The target is a FERM domain-containing protein from Eumetazoa.

Target sequence: MSERPRHFSKMTEGRRCQVHLLDDRKLDLLVQPKLMAKDLLDLVASHFNLKEKEYFGISYTDETGHFSWLQLDRRVLEHEFPKKSGPIVLYFCVRFYIESISYLKDNATIELFFLNAKSC

Starting nanobody (VHH), numbered sequentially along the chain: EVQLVESGGGLVQPGGSLRLSCAASGFTISDGAMAWFRQAPGKEREGVSGISIKLGVEYYADSVKGRFTISSDNAKNTVYLQMNSLRPEDTAVYYCARNDDAYFPFLDESNYDYWGKGTLVTVSS

Backbone model:
């Protein structure tokens, strides 16, 4: 059937991404073109055992130097990143602020809001 | 029954290369997260590299970046670890592991439910 040499699109087709995680840690990933922004958010949320994901997003600096949010219905690599060498830099951030922390239901959410205020 | 069988370990000189294989049965490797861990004598087990084929993402520990490459062959239901530029500190038993969830947090062994028995890699003169 397939007698071609097997290189398996080895990670040379992917783009290096760094996701900053609010707690000064970074997630170094090799991201393939098929990765959806929603799935990246879910991956980070799973790391924190976060259920109230609606308050959070993943942001980047666009080609013009302006802050932007990844569009959750698009692939990560379809966004317009700066044309510089090095990894794509992404940030896991609170997207929507609330008047009182008492509106948050889960301890994981509360902790991440605290970390976001501390790091921003 | 879920089984993970590692192979490809052995004795190699510093600077050499080995390719480890993890043959999986009882599940499809692209439906969950797969990872390699290692345990050196007298040390705690640590994560080496992980992959979610479904999501299109992979991780590497800082100690192996640029030297090790995780990959897969879905037709053979097998995950590989290509280890280049091996060093004596890479000596360990290497384990293949699986999390049924395609989302895997960052090589934390407590998130992996199924484990192989390991294959020994010795890097020595």
């Amino acid at each position: 059937m397939s007698e071609r040499p097997r290189h398996f699109s080895k990670m040379t087709e992917g783009r290096r991404c760094q996701v900053h995680l609010l707690d000064d840690r970074k997630l170094d990933l090799l991201v393939q073109p098929k990765l959806m922004a929603k799935d990246l958010l879910d991956l980070v949320a799973s790391h924190f055992n976060l259920k109230e994901k609606e308050y959070f997003g993943i942001s980047y600096t666009d080609e013009t130097g302006h802050f932007s949010w990844l569009q959750l219905d698009r692939r990560v690599l379809e966004h317009e990143f700066p044309k510089k060498s090095g990894p794509i830099v992404l940030y896991f951030c609170v997207r929507f602020y609330i008047e009182s922390i008492s509106y948050l239901k889960d301890n994981a959410t509360i902790e991440l809001f605290f970390l976001n205020a501390k790091s921003c | 029954e879920v089984q993970l069988v590692e192979s490809g370990g052995g004795l190699v000189q510093p600077g050499g290369s080995l390719r480890l294989s993890c043959a999986a049965s009882g599940f499809t490797i692209s439906d969950g997260a797969m990872a390699w861990f290692r345990q050196a004598p007298g040390k705690e087990r640590e994560g080496v590299s992980g992959i979610s084929i479904k999501l299109g993402v992979e991780y590497y520990a800082d100690s192996v970046k640029g030297r090790f490459t995780i990959s897969s062959d879905n037709a053979k239901n097998t995950v590989y670890l290509q280890m280049n530029s091996l060093r004596p500190e890479d000596t360990a038993v290497y384990y293949c592991a699986r999390n049924d969830d395609a989302y895997f947090p960052f090589l934390d062994e407590s998130n992996y439910d199924y484990w192989g028995k390991g294959t020994l890699v010795t890097v020595s003169s």

All structures and the effects of all edits are inferred by computational prediction, not measured.

## Mutant 1

The edit p.Glu58Thr replaces a binder CDR2 residue that rests against target Met11 and Leu30 and forms a backbone-to-backbone hydrogen bond with Leu30. The mutant scores far below the starting design, which remains the baseline. No reliable complex is predicted. Threonine branches close to the backbone and may fit poorly where the two chains pair.

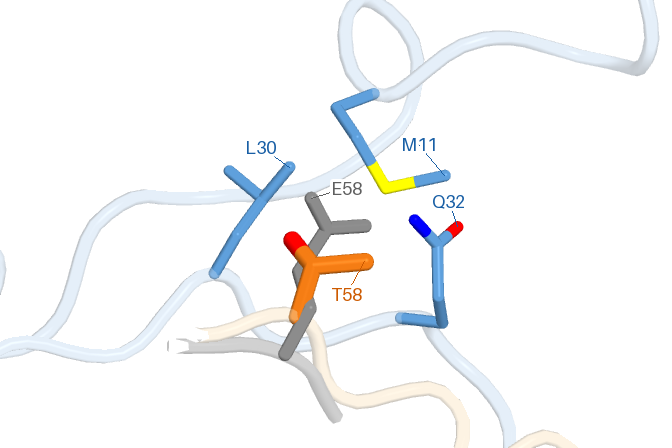
The p.Glu58Thr edit is overlaid on the earlier pose near target Met11, Leu30 and Gln32, with the old side chain gray, the new one orange and target residues blue. Each close-up shows one of several predicted models, with close polar atoms joined by dashes; the text follows the consensus of the predictions, so the two can differ.

## Mutant 2

In p.Tyr59Asn, CDR2 loses a ring that lies on target Leu27 and Leu29. The calculation strongly disfavors this change and finds no dependable binding mode. A short, polar amide is probably unable to cover these two hydrophobic strand residues.

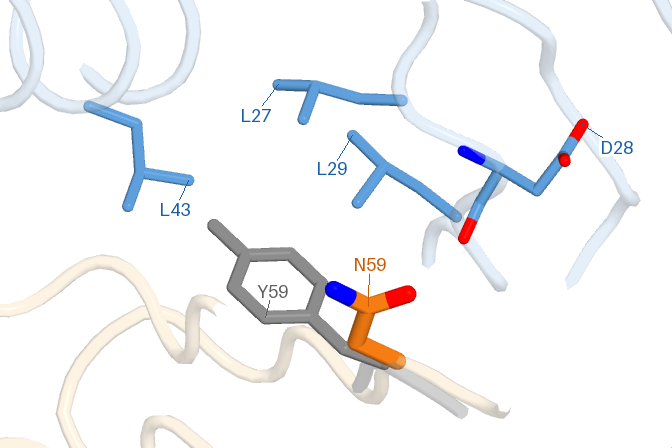
The p.Tyr59Asn edit is shown with target Leu27, Asp28, Leu29 and Leu43.

## Mutant 3

The pair p.Phe104Leu/p.Phe106Tyr alters CDR3, where Phe104 has no consistent target contact and Phe106 meets target Leu27 and His47. This mutant is a poorer predicted binder than the baseline. Leu104 reaches target Ser46 and binder Val57 gains target Leu43, but Tyr106 retains only His47. Losing Leu27 may outweigh the gains, although neither edit can be singled out.

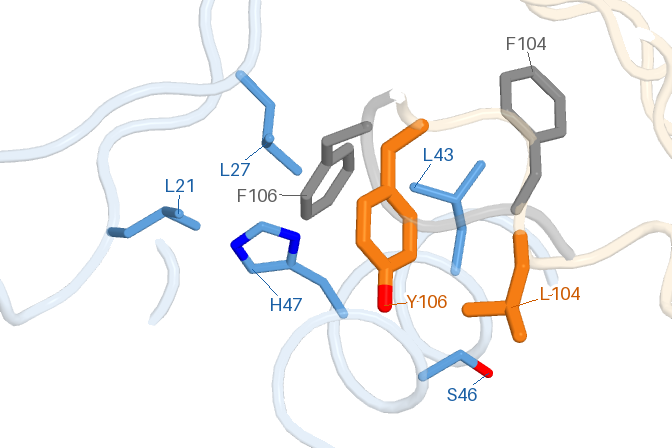
The p.Phe104Leu/p.Phe106Tyr edits are shown with target Leu27, Leu43, Ser46 and His47.

## Mutant 4

With p.Val57Ile/p.Phe106Ile, isoleucine replaces both the CDR2 valine touching target Leu29 and the CDR3 ring touching target Leu27 and His47. Together the edits are predicted to weaken binding greatly, and the placement of the nanobody becomes uncertain. Both sites remain hydrophobic, so shape is the likely problem at one or both.

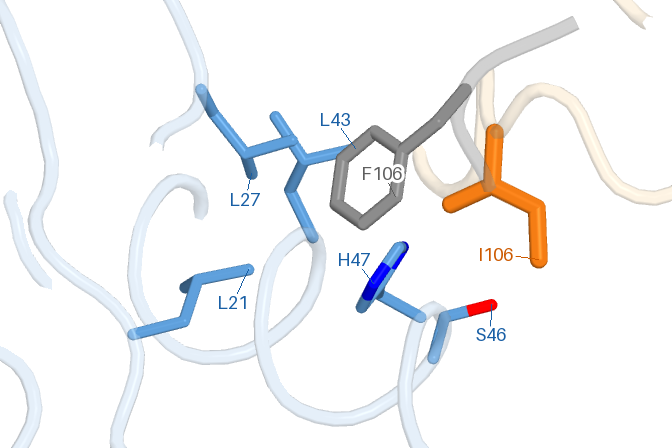
The p.Phe106Ile edit is shown with target Leu21, Leu27, Leu43, Ser46 and His47.

## Mutant 5

The edit p.Glu58Ser shortens the CDR2 side chain lying against target Met11 and Leu30. It is favored by the calculation and joins the baseline. Ser58 gives up that packing but keeps the backbone bond to Leu30, and binder Tyr60 adds a backbone bond to target Asp28. A small, unbranched residue may let CDR2 align with the target strand more easily than threonine does.

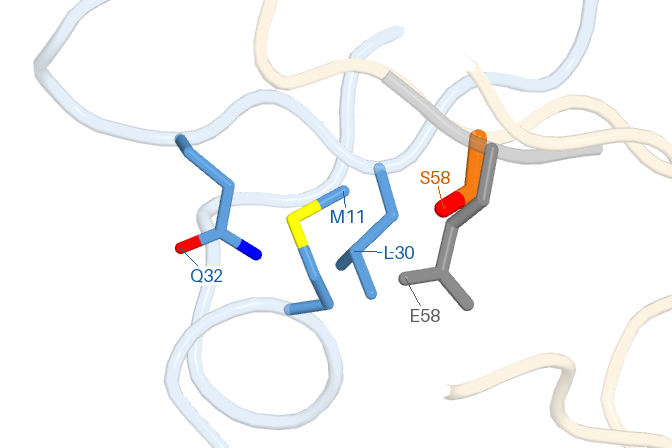
The p.Glu58Ser edit is shown with target Met11, Leu30 and Gln32.

## Mutant 6

In p.Leu55Ile, a CDR2 leucine resting on target Asp39 is exchanged for its isomer. The mutant scores below the baseline, and the edit is dropped. Ile55 touches target Leu35 as well as Asp39, while binder Val57 loses the Leu35 contact it has in the baseline. The shifted branch may displace a neighbor's packing without improving on it.

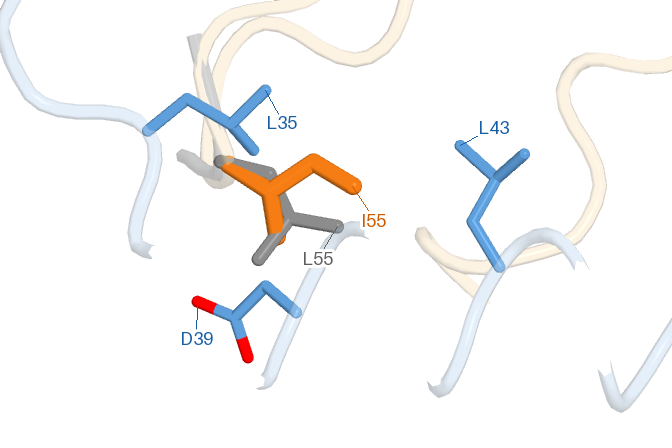
The p.Leu55Ile edit is shown with target Leu35, Asp39 and Leu43.

## Mutant 7

The pair p.Val57Ala/p.Phe104Leu trims two hydrophobic residues. In the current baseline, Val57 contacts target Leu29, Leu35 and Leu43, and Phe104 also contacts Leu43. The combination is predicted to be strongly deleterious, with no trustworthy docked structure. Reduced coverage of the leucine patch is a plausible cause, but the two contributions are not separated.

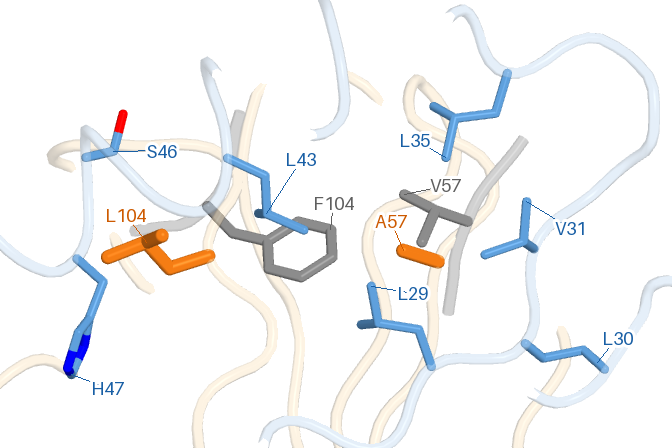
The p.Val57Ala/p.Phe104Leu edits are shown with target Leu29, Leu35, Leu43, Ser46 and His47.

## Mutant 8

The edit p.Ala102Ile enlarges a CDR3 residue that has no consistent contact with the target. The result is a much poorer predicted binder whose orientation is unresolved. Target contacts do not explain this; the added bulk may disturb the loop in its present sequence context.

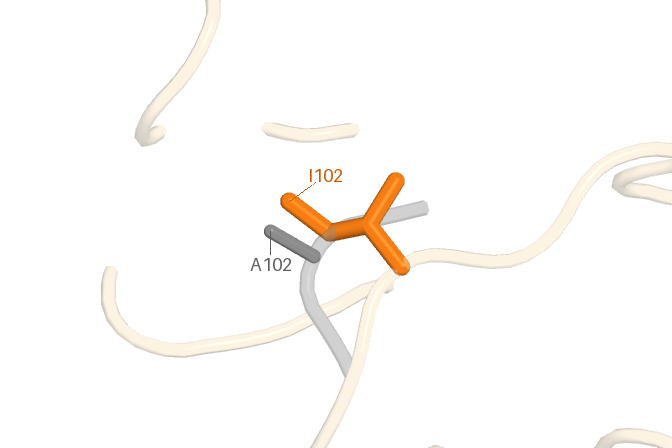
The p.Ala102Ile edit is overlaid on the earlier pose, with no target residue close enough to be drawn.

## Mutant 9

With p.Gly56Ala, a methyl group is added to the CDR2 residue whose backbone bonds to that of target Gln32. This mutant falls far below the baseline and yields no reliable complex. The loop may need a backbone conformation that suits glycine, or there may be no room for a side chain.

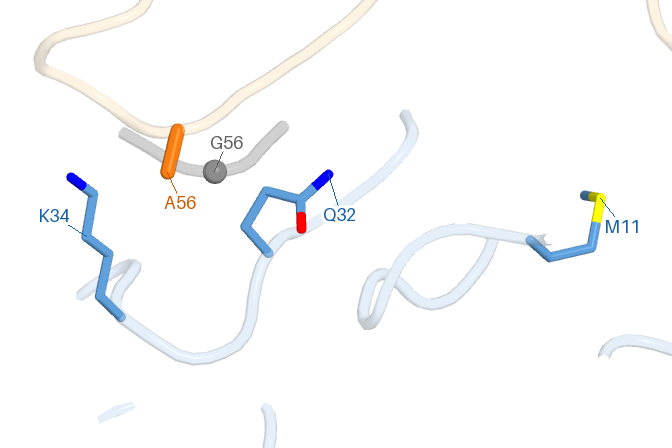
The p.Gly56Ala edit is shown with target Met11, Gln32 and Lys34.

## Mutant 10

The edit p.Phe106Gly removes the CDR3 ring that sits against target Leu27 and His47. It is predicted to weaken binding sharply, and no convincing binding mode remains. Glycine probably leaves this surface uncovered and may also loosen the loop.

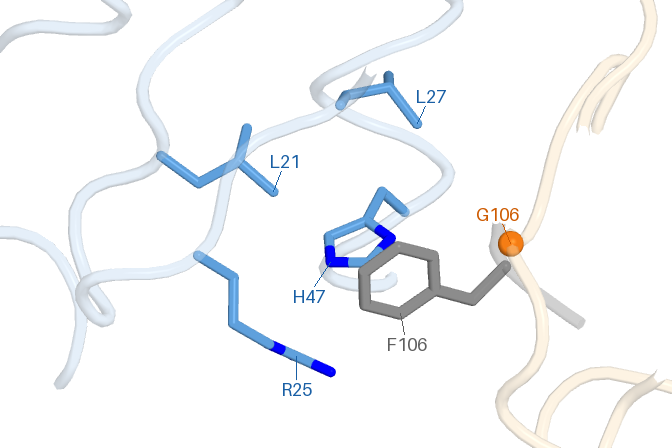
The p.Phe106Gly edit is shown with target Leu21, Arg25, Leu27 and His47.

## Mutant 11

In p.Ile53Pro, proline replaces a CDR2 residue whose backbone hydrogen-bonds to target Lys34. The change is heavily disfavored by the calculation, which cannot place the binder with confidence. Proline restricts backbone geometry and may pull the loop away from the shape this bond requires.

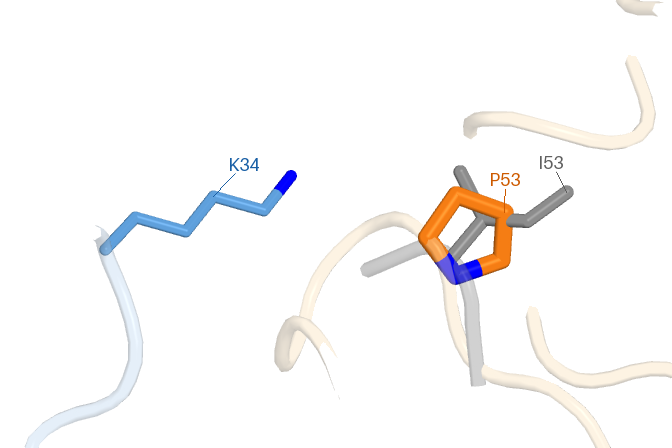
The p.Ile53Pro edit is shown with target Lys34.

## Mutant 12

The pair p.Phe104Val/p.Phe106Asp replaces two CDR3 rings, the first contacting target Leu43 and the second target Leu27 and His47. The mutant scores far below the baseline and has no dependable docked arrangement. Lost aromatic surface and a charge beside Leu27 could both contribute, but neither edit is isolated.

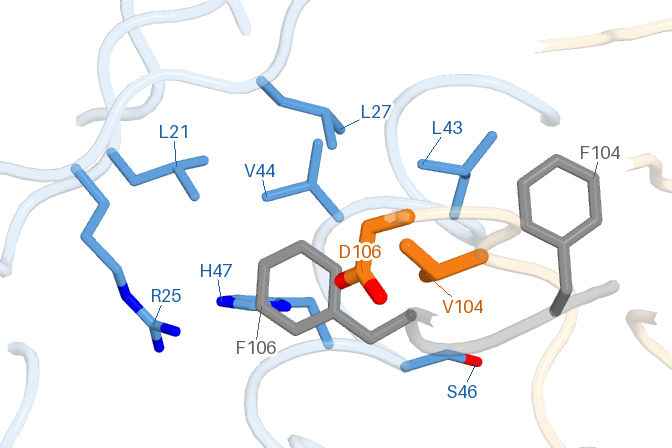
The p.Phe104Val/p.Phe106Asp edits are shown with target Leu27, Leu43, Ser46 and His47.

## Mutant 13

In p.Ala102Ile/p.Phe104Asn, the CDR3 edits affect an alanine with no consistent target contact and a ring lying on target Leu43. The pair is predicted to be beneficial and is carried into the baseline. Ile102 still makes no regular contact, Asn104 only grazes target Ser46, and binder Pro105 now covers Leu43. The backbone bond between binder Tyr60 and target Asp28 is lost.

Because p.Ala102Ile alone is strongly disfavored, Asn104 makes the difference in that background, perhaps by letting CDR3 settle differently. Asn104 is not tested without Ile102.

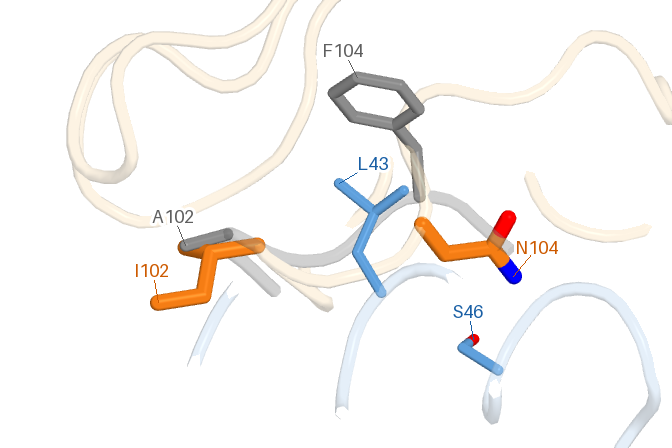
The p.Ala102Ile/p.Phe104Asn edits are shown with target Leu43 and Ser46.

## Mutant 14

The edit p.Phe106Tyr adds a hydroxyl to the CDR3 ring, which now touches target Leu27, Leu43 and His47. The mutant is a better predicted binder and becomes the baseline. Tyr106 lies against target Leu27, Ser46 and His47 and hydrogen-bonds to the backbone of Leu43. Binder Leu55 gains packing on Leu43, and the backbone of binder Tyr103 bonds to Ser46.

Tyrosine appears to add a polar anchor on the helix while preserving aromatic packing. The same edit is part of the disfavored mutant 3, so its value may depend on the surrounding residues.

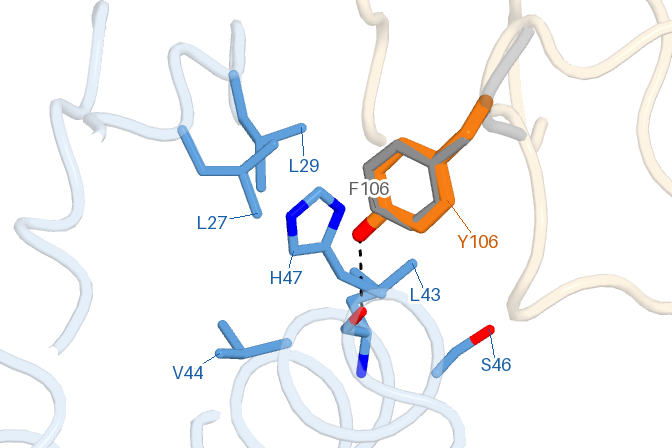
The p.Phe106Tyr edit is shown with target Leu27, Leu43, Ser46 and His47.

## Mutant 15

The pair p.Gly56Ser/p.Asp101Asn changes the CDR2 glycine that bonds to the backbone of target Gln32 and a CDR3 aspartate that grazes target Ser46. It is predicted to weaken binding substantially and is not retained. Ser56 touches Gln32 without the backbone bond, binder Ile53 loses its bond to target Lys34, and Asn101 still only brushes Ser46. Binder Val57 and Tyr103 gain contacts with target Leu35 and Leu43, respectively. The two lost bonds and the p.Gly56Ala result point to position 56, although Asn101 may contribute.

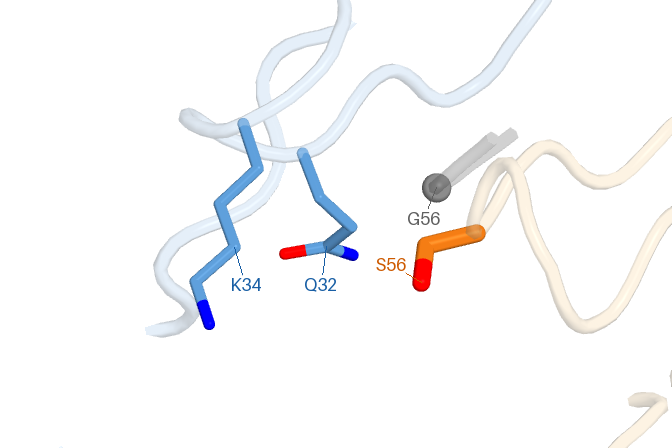
The p.Gly56Ser edit is shown with target Gln32 and Lys34.

## Mutant 16

With p.Val57Ile, one carbon is added to the CDR2 side chain contacting target Leu29 and Leu43. The calculation strongly disfavors the edit, and the baseline is unchanged. Ile57 keeps both contacts and adds target Val31, while binder Tyr106 gains packing on Leu43 and binder Leu55 loses it. These shifts do not readily explain so large a penalty, but the site may be too tight for isoleucine.

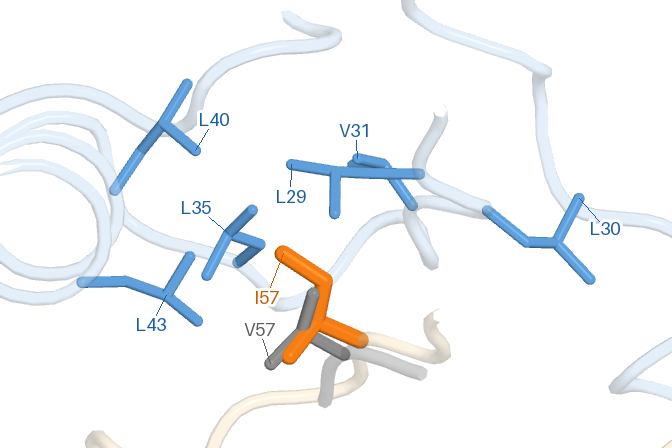
The p.Val57Ile edit is shown with target Leu29, Val31, Leu35 and Leu43.

## Final design and target preferences

The best design is mutant 14, carrying p.Glu58Ser/p.Ala102Ile/p.Phe104Asn/p.Phe106Tyr. It scores far above the starting nanobody, and its interface is predicted with confidence.

Final sequence: EVQLVESGGGLVQPGGSLRLSCAASGFTISDGAMAWFRQAPGKEREGVSGISIKLGVSYYADSVKGRFTISSDNAKNTVYLQMNSLRPEDTAVYYCARNDDIYNPYLDESNYDYWGKGTLVTVSS

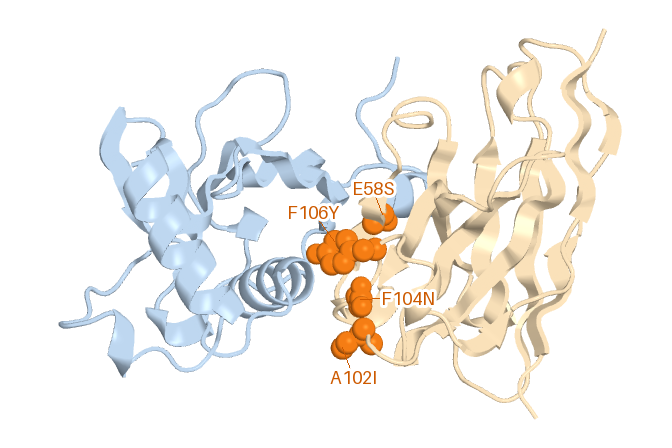
The final complex is shown with the target pale blue, the binder pale orange and the side chains that differ from the start as orange spheres.

The predictions favor a binder that pairs with the target strand and covers the adjoining leucine patch. In CDR2, the backbones of Ile53, Gly56 and Ser58 bond to target Lys34, Gln32 and Leu30, respectively. Glycine is preferred at 56 and a small, unbranched residue at 58. Leu55, Val57 and Tyr59 provide closely fitted hydrophobic surface over target Leu27, Leu29 and Leu43. Framework Lys65 forms a salt bridge with target Asp28; nearby binder Asp62 shares that aspartate's charge, but neither binder position is tested.

On the target helix, CDR3 Tyr103 bonds to Asp39 and Ser46 and rests against Asp42, while Pro105 covers Leu43. The calculations favor an aromatic ring at binder position 106 spanning target Leu27 and His47, preferably tyrosine once Ile102 and Asn104 are in place.

The predictions argue against proline at binder position 53, isoleucine at 55 or 57, a side chain at 56, threonine at 58, loss of the ring at 59 or 106, and Ile102 while Phe104 remains.